Substitutions in a nanobody against ATP synthase subunit delta

The target was ATP synthase subunit delta from Bacteroidota, possibly a single domain of it: MNEGLIASRYAGALLQYAIEHHADTDLYHMMKQVADCYLNVPDLGRTFGNWTLDTEKRKALFLDLFPGYNPQSLDVLSNFLDLLIRQRRENAMHSVSLQYADKYRDRHGIIYGVFTTTLPPDDGLLEKIRNLLNPGNPEKVELEWKEDPDLIGGFTLTLGMNEWDASLRTRLREVGKSYGLKEFY

The starting nanobody, numbered sequentially along its chain, was: QVQLQESGGGLVQAGGSLRLSCAASGTTLSDFAMGWYRQAPGKEREFVAAIFGKVFKFYADSVKGRFTISRDNAKNTVYLQMNSLKPEDTAVYYCAVGDDFVDDEDYVKYWGQGTQVTVSS

All structures and effects on binding described here were computed, and are plausible estimates rather than measurements.

The first round put glycine in place of Ser30 in the nanobody's CDR1 loop, where the backbone hydrogen-bonded to target Arg86. Predicted binding resembled that of the starting design, and serine stayed. The hydrogen bond survived, presumably because it needed no side chain.

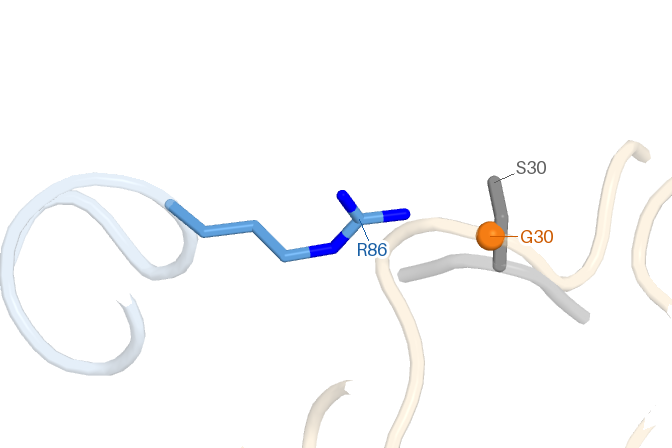
Glycine in place of Ser30 near target Arg86, with the old side chain gray, the new residue orange and the target blue. Dashes in these pictures mark polar contacts in a single prediction; only those that persist from model to model count as bonds in the text.

Round two put tryptophan in place of Asp103, a CDR3 residue that formed a salt bridge with target Arg9. The prediction was that this nanobody would bind worse, and it was set aside. It could not be placed reliably on the target, but trading a charge partner of arginine for a bulky neutral ring was a plausible cause.

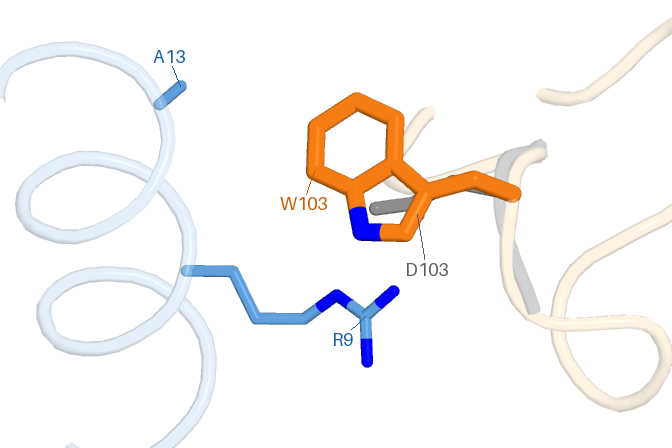
Tryptophan in place of Asp103, laid onto the earlier pose beside target Arg9 and Ala13.

Round three tried phenylalanine in place of Tyr107 in CDR3, which lay against target Met1, Leu5 and Arg9. Binding was expected to be comparable, so tyrosine remained. Phenylalanine touched the same residues, suggesting that the hydroxyl added little.

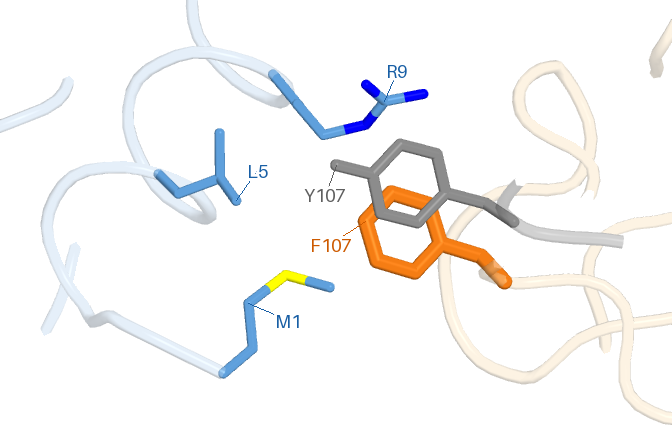
Phenylalanine in place of Tyr107, with target Met1, Leu5 and Arg9.

Round four combined serine in place of Phe58 in CDR2 with tryptophan in place of Phe101 in CDR3. Phe58 had rested on target Gln16, and Phe101 on target Arg9 and Tyr10. The pair gave a worse predicted binder and was dropped. No dependable pose emerged, and the cost of removing one ring could not be separated from that of enlarging the other.

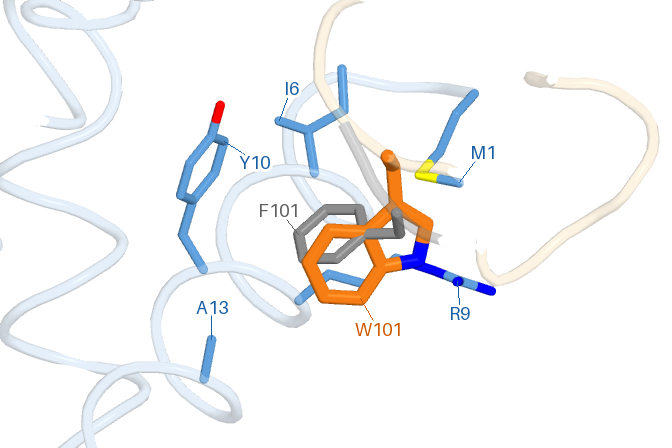
Tryptophan in place of Phe101, with target residues including Ile6, Arg9 and Tyr10.

Round five put phenylalanine in place of the nanobody's Asp99, which only grazed target Gln87. The substitution was predicted to be neutral and was not kept. The new residue's backbone hydrogen-bonded to Gln87, but losses elsewhere, including the salt bridge from nanobody Asp104 to target Arg9, may have offset this.

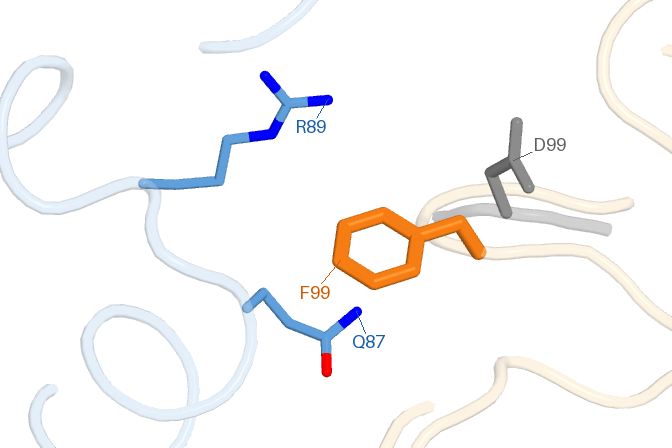
Phenylalanine in place of Asp99, with target Gln87 and Arg89.

Round six tried leucine in place of Phe58, the nanobody ring resting on target Gln16. This was expected to weaken binding, and phenylalanine stayed. The variant's placement was uncertain, but the result suggested that hydrophobicity alone could not stand in for a flat aromatic ring.

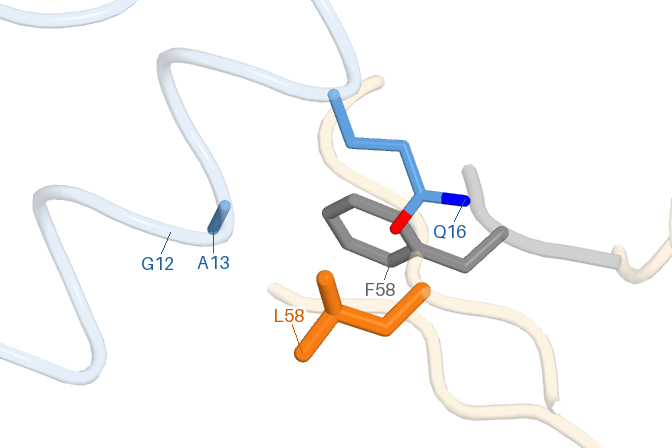
Leucine in place of Phe58, with target Gly12, Ala13 and Gln16.

Round seven put phenylalanine in place of Gly53 in CDR2, which scarcely reached target Leu83. Predicted binding surpassed that of the starting design, and the variant became the best design so far. The new ring lay against target Leu83 and Arg86, probably covering nonpolar surface that glycine had left open. The pose also shifted: nanobody Phe58 left target Gln16 for Arg9, framework Phe47 reached that same arginine, and nanobody Phe52 met target Gln87. Some of the gain may have come from this rearrangement.

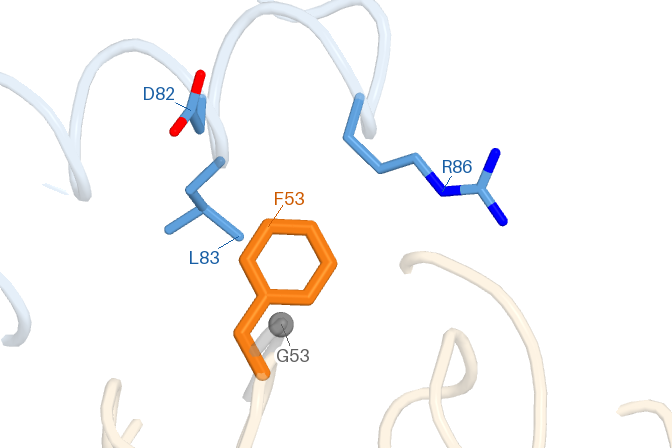
Phenylalanine in place of Gly53, with target Asp82, Leu83 and Arg86.

Round eight tried tyrosine in place of the nanobody's Phe58, now seated among target Arg9, Tyr10, Ala13 and Leu83. The variant was predicted to bind far worse than the best design so far and was discarded. It had no trustworthy pose, but since tyrosine adds only a hydroxyl, the site probably lacked room or a hydrogen-bond partner for that group.

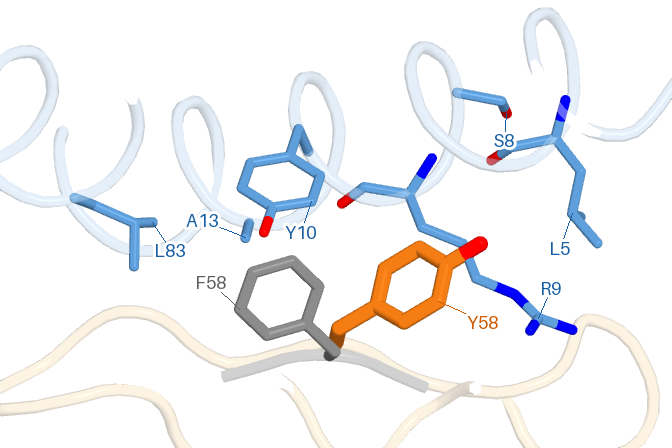
Tyrosine in place of Phe58, laid onto the earlier pose near target Arg9, Tyr10, Ala13 and Leu83.

Round nine paired alanine in place of Asp31 in CDR1 with leucine in place of Phe56 in CDR2. Asp31 had formed a salt bridge with target Arg86, while Phe56 nestled among target Tyr17, Asn79, Phe80 and Leu83. Binding was expected to be far poorer, and neither substitution was kept. The complex could not be modelled with confidence, and the lost charge, the lost ring or both could have been responsible.

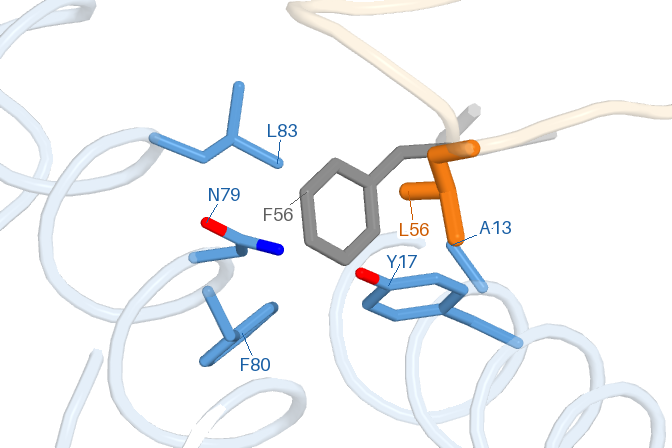
Leucine in place of Phe56, with target Ala13, Tyr17, Asn79, Phe80 and Leu83.

Round ten put glutamine in place of the nanobody's Phe58, still against target Arg9, Tyr10, Ala13 and Leu83. The result was a far worse predicted binder, which was rejected. No reliable pose was found. Together with the earlier replacements, this suggested that the position needed a side chain both aromatic and nonpolar.

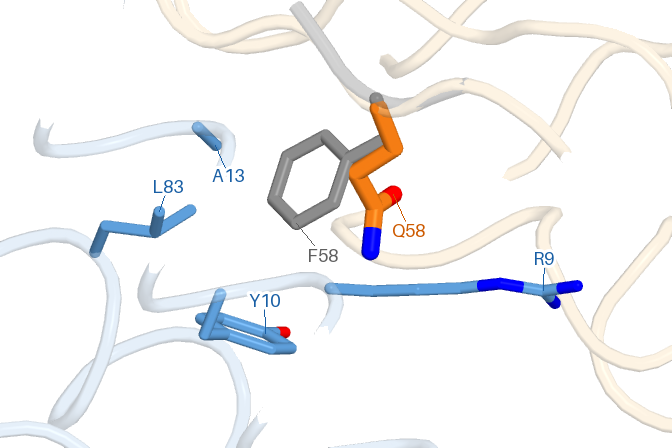
Glutamine in place of Phe58, laid onto the earlier pose with target Arg9, Tyr10, Ala13 and Leu83.

Round eleven tried glycine in place of Val55 in CDR2, which leaned on target Tyr17. This was predicted to be strongly beneficial, and the variant became the best design so far. Glycine hardly touched Tyr17, nanobody Lys54 settled against target Asn79, and nanobody Asp100 lost its contacts with target Tyr10 and Arg89. These changes did not explain so large a gain. Glycine permits backbone angles that are unfavorable for valine, so it may have eased the turn between the nanobody's Phe53 and Phe56.

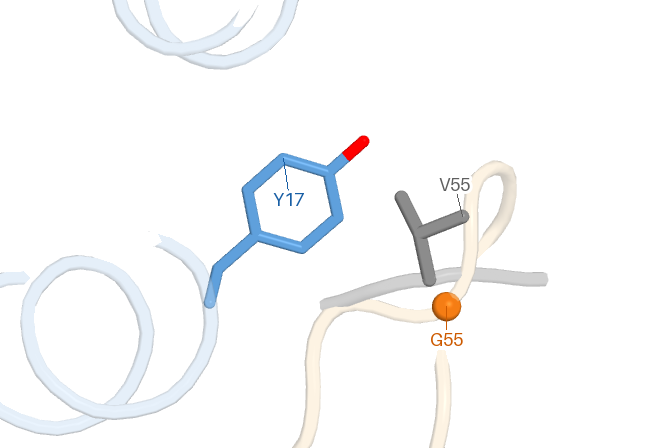
Glycine in place of Val55, with target Tyr17.

Round twelve put phenylalanine in place of the nanobody's Tyr59, which only brushed target Arg9 and Gln16. This was expected to leave binding as it was, and tyrosine was retained. The new ring was just as peripheral, which probably explained why the hydroxyl mattered little.

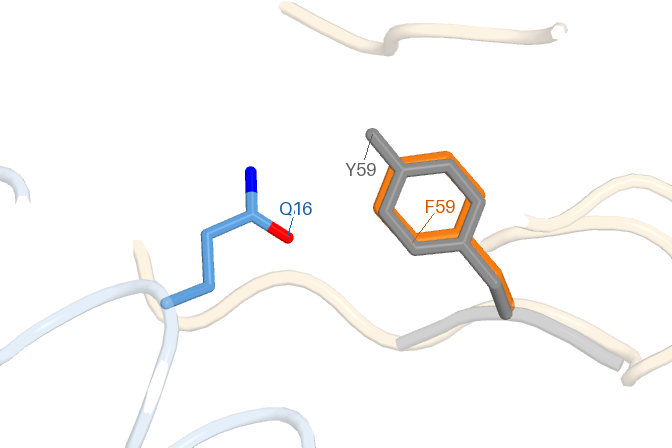
Phenylalanine in place of Tyr59, with target Gln16.

Round thirteen tried histidine in place of the nanobody's Lys54, which lay against target Asn79. Computed binding resembled that of the best design so far, so lysine stayed. Histidine kept that contact and hydrogen-bonded to target Asp82 and, through its backbone, to target Tyr17, while framework Phe47 lost contact with target Arg9. The new bonds may have done little more than replace bonds to water.

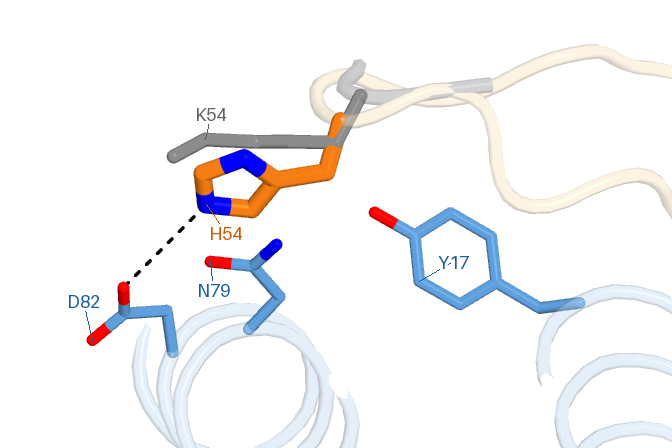
Histidine in place of Lys54, with target Tyr17, Asn79 and Asp82.

Round fourteen put proline in place of Val102 in CDR3, which made only glancing contact with target Tyr10. The nanobody was predicted to bind about equally well, and proline was not adopted. It made no persistent contact with the target, but there had apparently been little to lose.

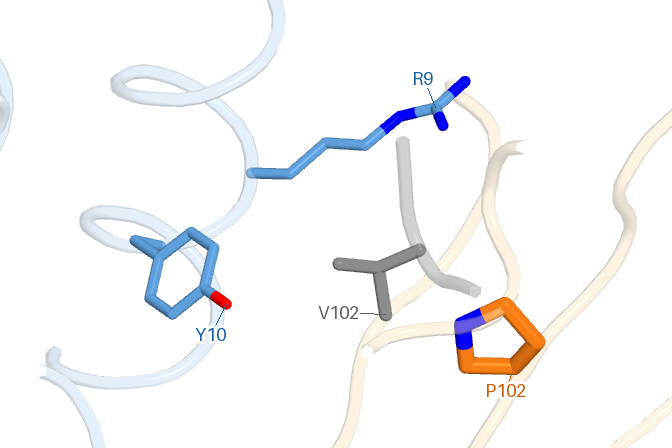
Proline in place of Val102, with target Arg9 and Tyr10.

Round fifteen combined threonine in place of Tyr59 with glutamate in place of Asp103 in the nanobody. Tyr59 had skimmed target Arg9 and Gln16, while Asp103 by now touched target Ile6 and formed a salt bridge with target Arg89. Binding was expected to be comparable, and the pair was not carried forward. Threonine remained at the margin, while glutamate kept the aspartate's contacts and also reached target Met1 and Leu5. Conserving the charge may have made the pair tolerable.

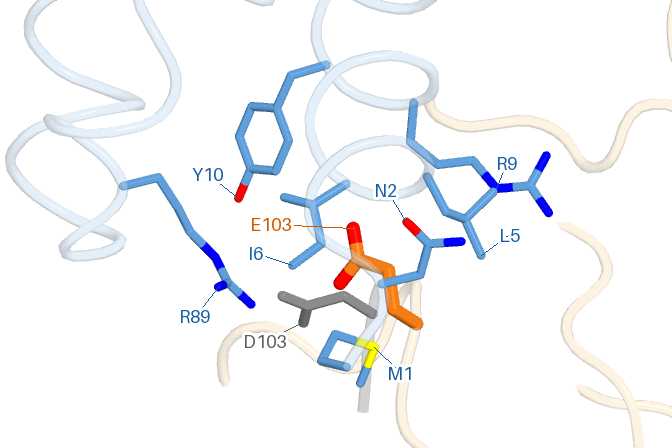
Glutamate in place of Asp103, with target residues including Met1, Leu5, Ile6 and Arg89.

Round sixteen paired methionine in place of Ala33 in CDR1 with isoleucine in place of Val102 in CDR3. Ala33 had no lasting contact with the target, and Val102 just reached target Tyr10. The pair gave a better predicted binder and was kept. Methionine only grazed target Gln87, whereas isoleucine lay against target Arg9 and Tyr10 and made a backbone hydrogen bond to Arg9. Nanobody Asp100 also regained its hydrogen bond to target Tyr10 and its salt bridge with target Arg89. A closer fit of CDR3 was a plausible reason, although neither substitution was tested alone.

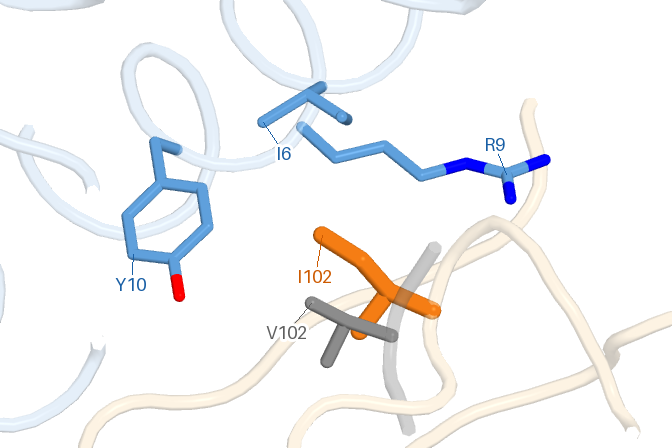
Isoleucine in place of Val102, with target Ile6, Arg9 and Tyr10.

The best design overall carried Met33, Phe53, Gly55 and Ile102. It had a confidently modelled interface and was predicted to bind far better than the starting nanobody.

Its sequence was: QVQLQESGGGLVQAGGSLRLSCAASGTTLSDFMMGWYRQAPGKEREFVAAIFFKGFKFYADSVKGRFTISRDNAKNTVYLQMNSLKPEDTAVYYCAVGDDFIDDEDYVKYWGQGTQVTVSS

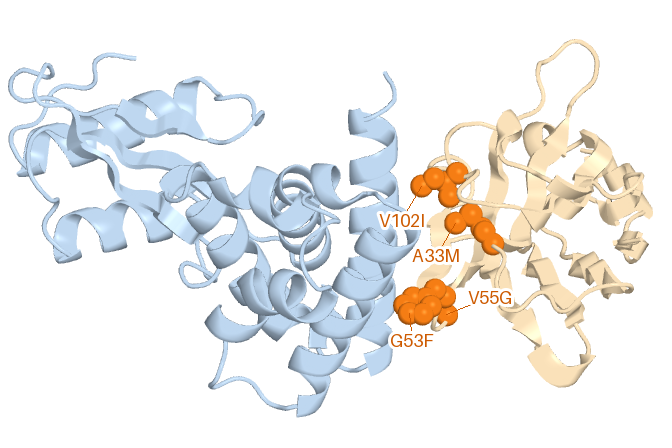
The whole final complex, with the target pale blue, the nanobody pale orange and the side chains that differ from the start as orange spheres.

The predictions favored a binder that laid nonpolar aromatic rings across this target's helices. In CDR2, Phe52 and Phe53 covered target Leu83 and Arg86, Phe56 sat among target Ala13, Tyr17, Asn79, Phe80 and Leu83, and Phe58 met target Arg9, Tyr10 and Ala13. Glycine was preferred to valine at position 55 within that loop. Framework Phe47 and CDR3 Ile102, the latter favored together with Met33, added packing around target Arg9.

Complementary charges surrounded this core in the modelled complex, with nanobody Asp31 facing target Arg86, nanobody Lys57 facing target Glu20, and nanobody Asp100 and Asp103 facing target Arg89. The predictions argued most clearly against replacing Phe58, even with tyrosine. They also disfavored tryptophan at position 103 in the starting pose, and the joint loss of Asp31 and Phe56. Extra hydrogen bonds from nanobody positions 54 and 99 brought no predicted advantage.